The target is a nucleotidyltransferase domain-containing protein from Mucilaginibacter.

Target sequence: MDAIVADNLEEIKLLMQKHGVVKASLFGSAAKDTMTAESDVDFLVNFDSGLSIAEYGDNYFELIYALENLLQREVEIIAEKTLSNPYLIESINNSKVSLL

Starting nanobody, numbered sequentially along the chain: QVQLQESGGGLVQAGGSLRLSCAVSGSLFGPFSLDWYRQAPGKQRELVASLAGTRFIRYADSVKGRFTITRDNAKNTVYLQMNSLKPEDTAVYYCHAIDFIYGPRSDEGQYWGQGTQVTVSS

A model of the two together, with the target as the first chain:
Amino acid sequence: MDAIVADNLEEIKLLMQKHGVVKASLFGSAAKDTMTAESDVDFLVNFDSGLSIAEYGDNYFELIYALENLLQREVEIIAEKTLSNPYLIESINNSKVSLL
Amino acid sequence: QVQLQESGGGLVQAGGSLRLSCAVSGSLFGPFSLDWYRQAPGKQRELVASLAGTRFIRYADSVKGRFTITRDNAKNTVYLQMNSLKPEDTAVYYCHAIDFIYGPRSDEGQYWGQGTQVTVSS
Repeated sequence: MDAIVADNLEEIKLLMQKHGVVKASLFGSAAKDTMTAESDVDFLVNFDSGLSIAEYGDNYFELIYALENLLQREVEIIAEKTLSNPYLIESINNSKVSLL
Repeated sequence: QVQLQESGGGLVQAGGSLRLSCAVSGSLFGPFSLDWYRQAPGKQRELVASLAGTRFIRYADSVKGRFTITRDNAKNTVYLQMNSLKPEDTAVYYCHAIDFIYGPRSDEGQYWGQGTQVTVSS
């Protein structure tokens, strides 16, 4: 786990919980400790199923923007319930690190 | 399958106004954004305005204060109000939707309309 995530872990968890995330994992270069200056931080998340469609959409974008502000780099968020690409699923499962 | 249909383009004098409409049919499954792009002859397609979710709005610097993006959820339609039009606003305007089911940087889940011509005469 890259230091940018490890050093901010408690703030990341609080932001995720504030925006309705009930499960989260880090994946990609940040999880493999292979980040460069240009690398994004990639999260796999599960949102609370009780969110309305509008709440889900706004929480998704607000969480991305809050994490980008916290980490000072681009952030990707993938909702696990929406994954259907088996190549992407395999790649994520090979690298993911549980956070929440 | 998502389909986007633009309307409202036309010829207008400089300083005038137009309102573009984009009707969205089909289903978006993730969080999504609805955007307006434009492309002038011989130029690259450029972002004009973006609405992510219900309230996260972004504009190109060249149109700030003149253009306004809005959405009517009941009609599943996004609008671009264009005021104080200039000849350099002349372009084909495209409606664009991104379904973020695949993440914010995926090429999958992107949909384009056919475009509507806006021509601003001096």

All structures and binding changes described here were computed from modelled interfaces, not measured.

The first design carried G53Y/G103I. The binder's Gly53, in CDR2, grazed target Asp58 and Phe61, while Gly103, in CDR3, had no consistent partner. This was a poorer predicted binder than the starting nanobody, which remained the incumbent. No reliable pose emerged. A tyrosine ring may have crowded the target helix, but the edits were not separated.

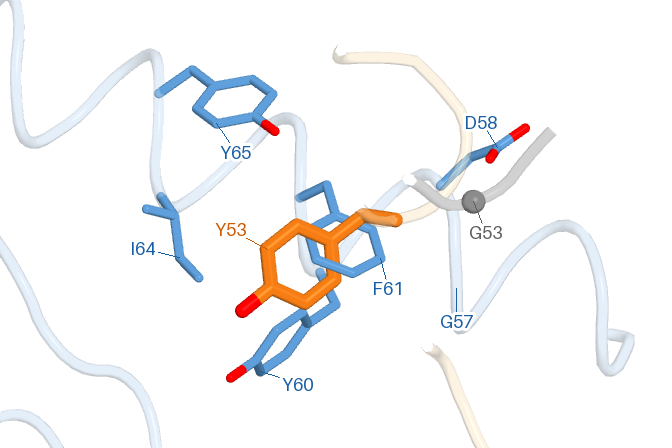
G53Y laid onto the earlier pose near target Asp58, Phe61 and Tyr65, with the old side chain gray, the new one orange and target residues blue. Only one of the repeated predictions is pictured each time, with dashes for its possible hydrogen bonds; the text goes by what most predictions agree on, which may be fewer bonds.

G53T/R55K changed the same CDR2 glycine along with Arg55, which formed salt bridges to target Asp58 and Glu62. The modelled interaction got weaker, and the placement was again uncertain. Lysine keeps the charge but lacks arginine's broad hydrogen-bonding group; either that or threonine's added bulk could have mattered.

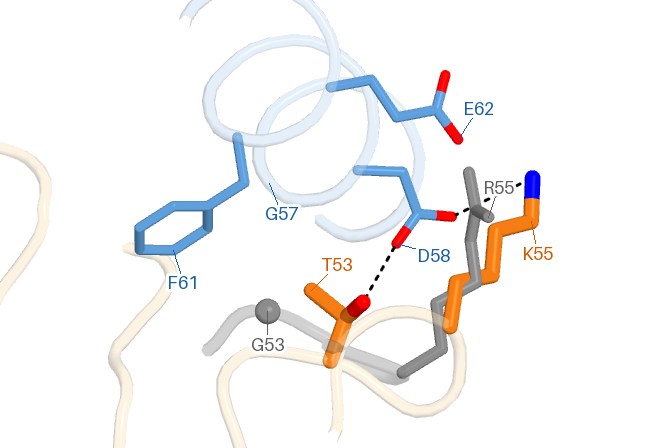
R55K and G53T beside target Asp58, Phe61 and Glu62.

R55Q altered the salt-bridging arginine alone. The design was predicted to bind more weakly and had no dependable pose. Glutamine is shorter and neutral, so arginine's pairing with the acidic patch probably helped anchor CDR2.

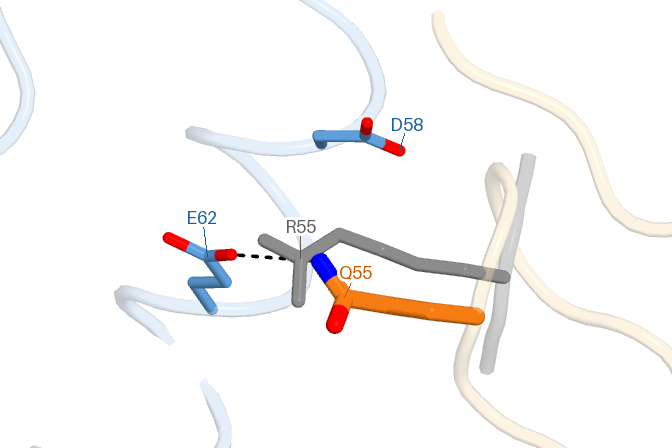
R55Q with target Asp58 and Glu62.

In CDR3, I101G removed a side chain that rested against target Thr82, at a position whose backbone also hydrogen-bonded to that threonine. The result was a better predicted binder and became the incumbent. Gly101 kept the hydrogen bond and gave up the packing. The contacts did not explain the gain, though glycine may have let the loop settle more comfortably.

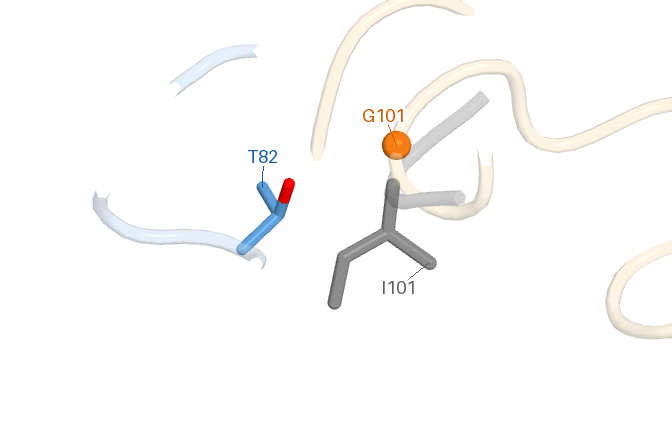
I101G next to target Thr82.

F32T/I98K replaced Phe32 in CDR1, which only brushed target Phe61, and Ile98 in CDR3, which made no lasting contact. The modelled interaction got stronger, and both edits were carried forward. Thr32 still only brushed Phe61 and Lys98 found no partner, leaving the cause unclear.

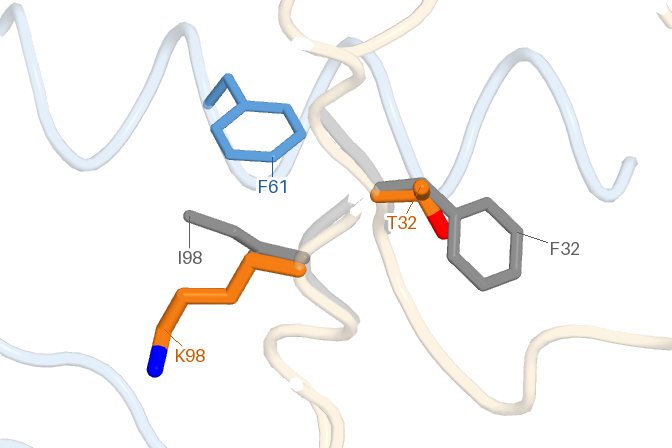
F32T and I98K, with target Phe61.

G53I put a branched side chain on the glycine lying close to target Asp58 and Phe61. Predicted binding was far weaker than the incumbent's, with no trustworthy pose. As a lone edit, it implicated position 53 directly: there was probably little room against the helix, or the loop needed a backbone shape that glycine adopts most easily.

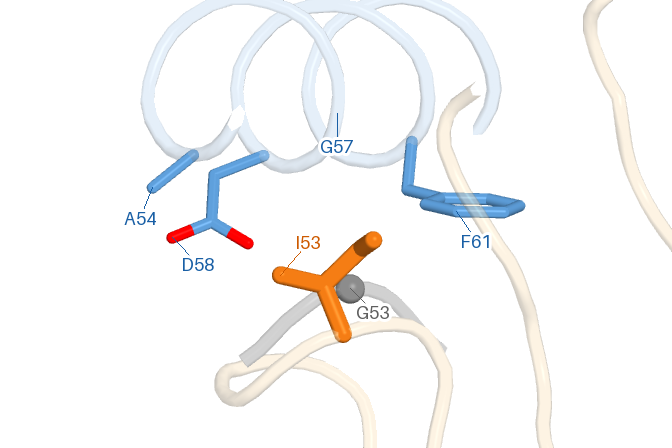
G53I laid onto the earlier pose near target Ala54, Gly57, Asp58 and Phe61.

Y102V exchanged a CDR3 tyrosine that had no regular contact with the target. Predicted binding was essentially unchanged, and the incumbent stayed. Val102 found no partner either. The binder's Gly101 lost its hydrogen bond to target Thr82, and its Arg105 lost a salt bridge to target Asp40, suggesting that neither was decisive at this stage.

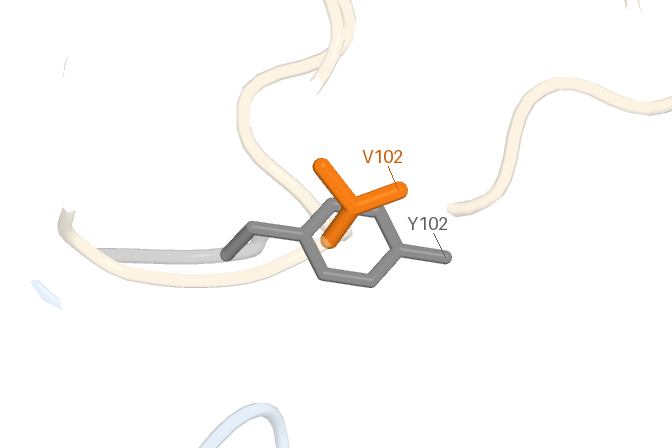
Y102V, with no target residue near enough to be drawn.

A52M lengthened a small CDR2 residue that sat against target Phe61. This design was a poorer predicted binder. Met52 reached target Tyr65 as well as Phe61, and the binder's Arg58 gained packing and a hydrogen bond with Tyr65. Added contacts therefore did not guarantee improvement; methionine may have strained a fit that suited alanine.

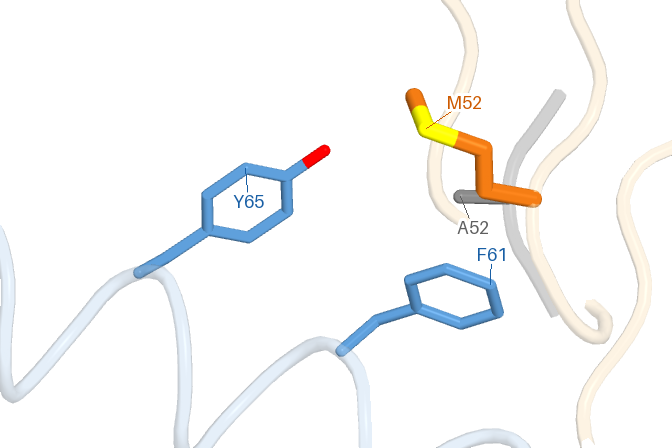
A52M against target Phe61 and Tyr65.

P31A/G53I paired the isoleucine substitution at Gly53 with an edit to Pro31, a CDR1 residue nestled among target Tyr56, Gly57, Tyr60 and Phe61. The modelled interaction became much weaker, and no convincing pose was found. G53I had done as much alone, so the cost of losing proline could not be judged.

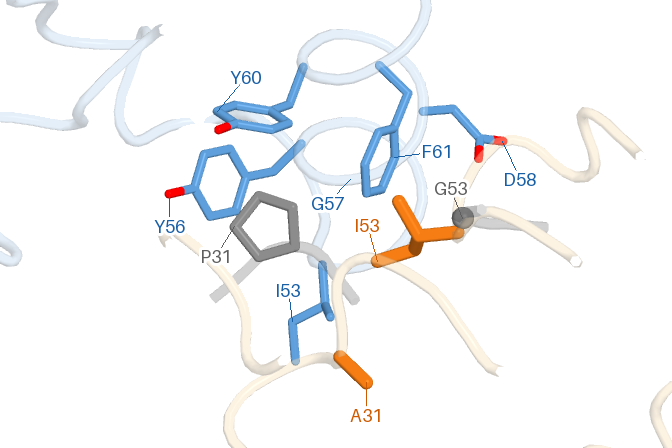
P31A and G53I laid onto the earlier pose near target Tyr56, Gly57, Asp58, Tyr60 and Phe61.

Next came T54Y/G101L/G103I. Thr54 in CDR2 lay against target Asp58 and hydrogen-bonded to it through both side chain and backbone. Gly101 bonded to target Thr82, and Gly103 skimmed target Glu76 and Ile78. The combination was predicted to bind more weakly. Tyr54 contacted target Ala54 and Asp58 but kept only the backbone bond, Leu101 added packing on Thr82, and Ile103 reached target Leu88. Losing threonine's hydrogen bond, or restoring bulk at 101, may have outweighed these additions.

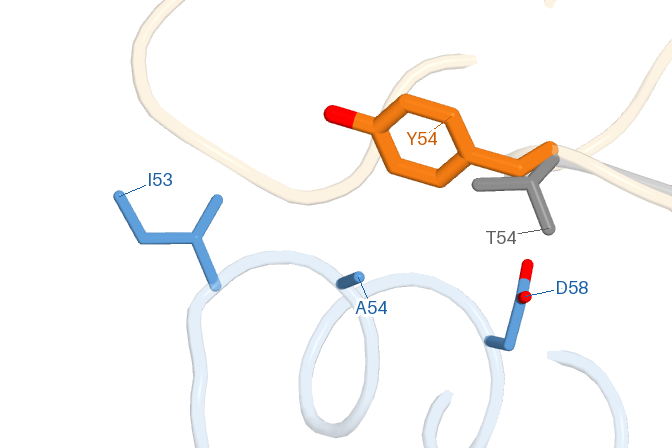
T54Y near target Ile53, Ala54 and Asp58.

D99Q/Y102R/G103I concentrated on CDR3, where Asp99 and Tyr102 lacked stable contacts and Gly103 lay lightly against target Glu76 and Ile78. It was predicted to bind far more tightly and became the incumbent. Ile103 settled among target Ile78, Leu83 and Leu88, Arg102 leaned on target Thr82, and Gln99 stayed unengaged. Gly101 gained backbone hydrogen bonds to target Tyr60 and the main chain of Ala79, while the binder's Pro104 left target Glu76 and Arg105 left Asp40. Covering a hydrophobic patch while securing the loop backbone plausibly explained the gain, though no edit could be credited alone.

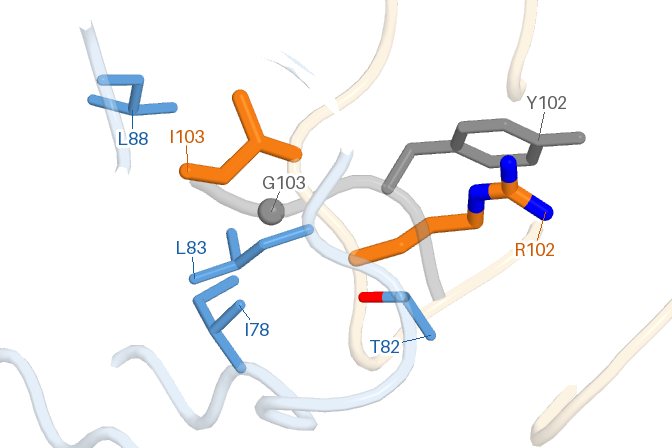
G103I and Y102R with target Ile78, Thr82, Leu83 and Leu88.

P31T/T54N/I103L edited the proline beside the target's aromatic rings, the threonine bonded to target Asp58, and the isoleucine on the hydrophobic patch. It was a much poorer predicted binder, with no well-defined pose. Even the modest swaps changed side-chain shape at established contacts, but the damage could not be apportioned.

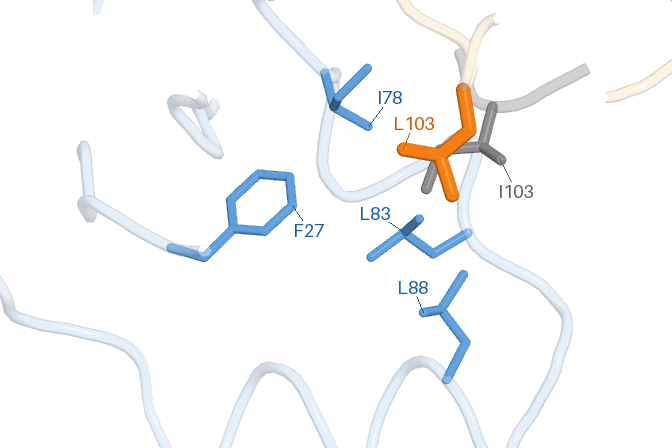
I103L near target Phe27, Ile78, Leu83 and Leu88.

F56Q/F100N replaced aromatic residues with amides. Phe56 in CDR2 spanned target Asp58, Phe61, Glu62 and Tyr65, and Phe100 in CDR3 met target Tyr60 and Phe61. The modelled interaction weakened. Gln56 lost Asp58 but kept the other neighbours, Asn100 kept its partners, and the binder's Ala52 and Arg58 now touched Tyr65. Smaller polar groups probably covered this aromatic surface less well.

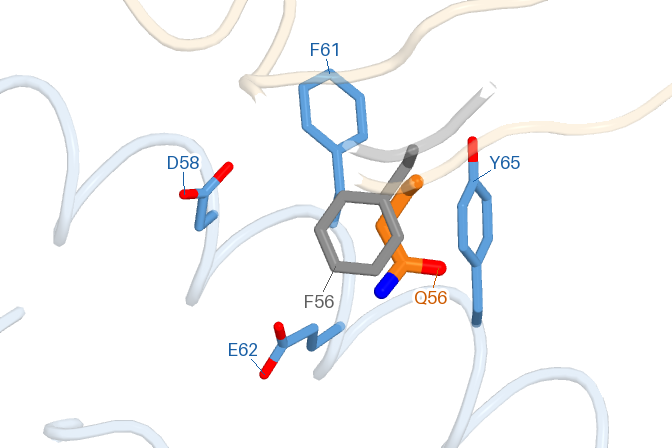
F56Q with target Asp58, Phe61, Glu62 and Tyr65.

F100W/G101Y/I103M changed the CDR3 phenylalanine against target Tyr60 and Phe61, the glycine bonded to target Tyr60, Ala79 and Thr82, and the isoleucine against target Ile78, Leu83 and Leu88. Predicted binding fell sharply. Trp100 kept its neighbours, but Tyr101 merely rested on Thr82, without the backbone bonds. Met103 missed Leu83, and Arg102 left Thr82. The added bulk may have pushed the loop out of position.

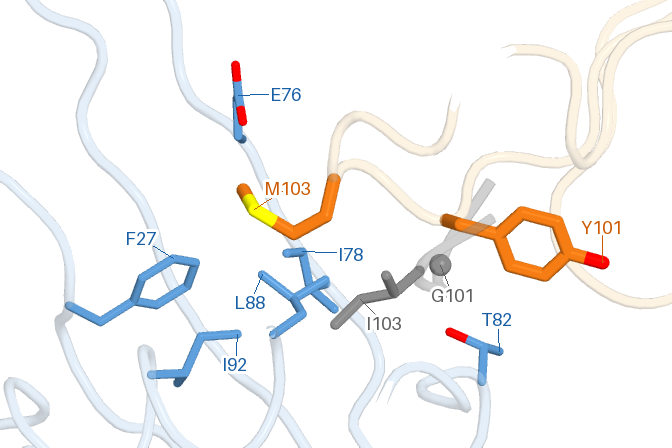
G101Y and I103M, with the old binder laid onto the new pose, near target Ile78, Thr82 and Leu88.

S33D/R55Y/F100K involved Ser33 in CDR1, at the fringe of target Phe61, together with the salt-bridging Arg55 and the aromatic Phe100. This design was predicted to bind more weakly than the incumbent. Asp33 met Phe61, and Lys100 still touched target Tyr60 and Phe61. Tyr55 lay along target Asp58 and Glu62, hydrogen-bonding to the latter, while Phe56 lost Asp58. The missing salt bridges and the charges placed against aromatic rings were both plausible costs.

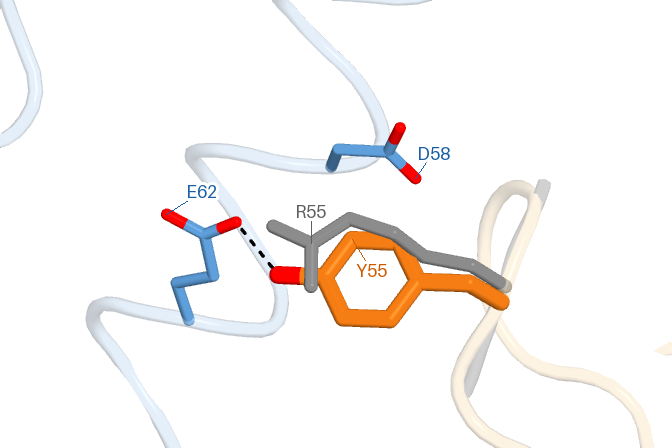
R55Y beside target Asp58 and Glu62.

F100L/G101A/I103Q altered the CDR3 residues that supplied aromatic packing, backbone hydrogen bonds and hydrophobic contact, respectively. The modelled interaction got far weaker. Leu100 kept its partners, and Ala101 retained the bonds to target Ala79 and Thr82 but only pressed against Tyr60. Gln103 touched just target Leu88, Arg102 left Thr82, and Pro104 moved onto target Phe27, Ile78 and Leu88. A polar residue on the hydrophobic patch, perhaps with crowding at 101, probably rearranged the loop.

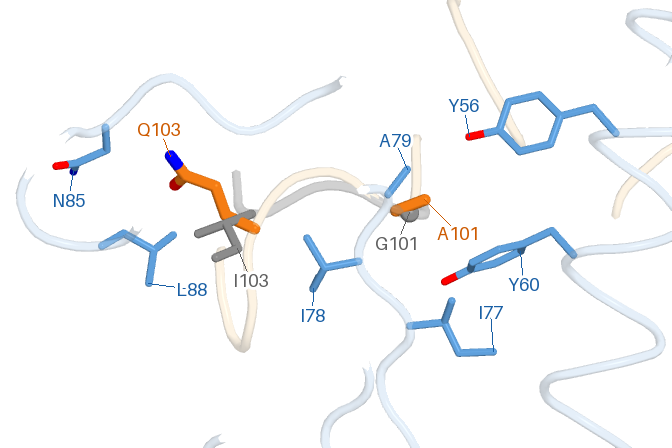
G101A and I103Q near target Tyr60, Ile78, Ala79 and Leu88.

The best design overall was the one produced by D99Q/Y102R/G103I, which also carried I101G and F32T/I98K. It was a far better predicted binder than the starting nanobody, with a confidently modelled interface.

Final sequence: QVQLQESGGGLVQAGGSLRLSCAVSGSLFGPTSLDWYRQAPGKQRELVASLAGTRFIRYADSVKGRFTITRDNAKNTVYLQMNSLKPEDTAVYYCHAKQFGRIPRSDEGQYWGQGTQVTVSS

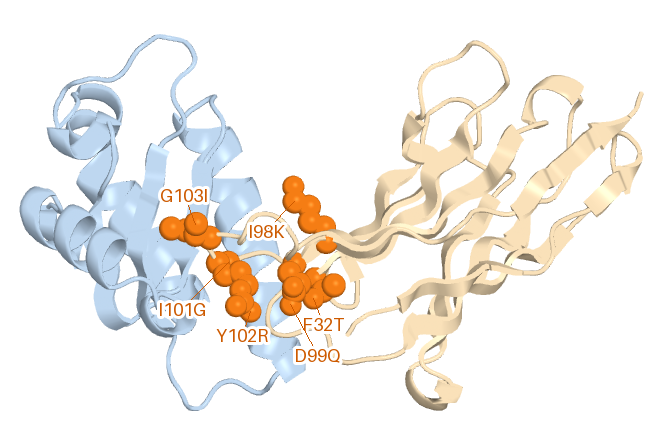
The final complex, with the target pale blue, the binder pale orange and side chains that differ from the start as orange spheres.

Against the target's helical face, the predictions favored the binder's Pro31, Phe56 and Phe100 around target Tyr60, Phe61 and Tyr65, with a small Ala52 and no side chain at Gly53. The acidic target residues Asp58 and Glu62 were best served by Arg55, with Thr54 hydrogen-bonding to Asp58. In CDR3, the predictions favored Gly101 for backbone bonds to target Tyr60, Ala79 and Thr82, Arg102 against Thr82, and a branched hydrophobic Ile103 on target Ile78, Leu83 and Leu88. They argued against enlarging binder positions 52, 53 or 101 and against removing the charge at 55. Polar replacements at 56, 100 and 103 also looked unfavorable, though these, like the changes to Pro31 and Thr54, were only tried alongside other edits.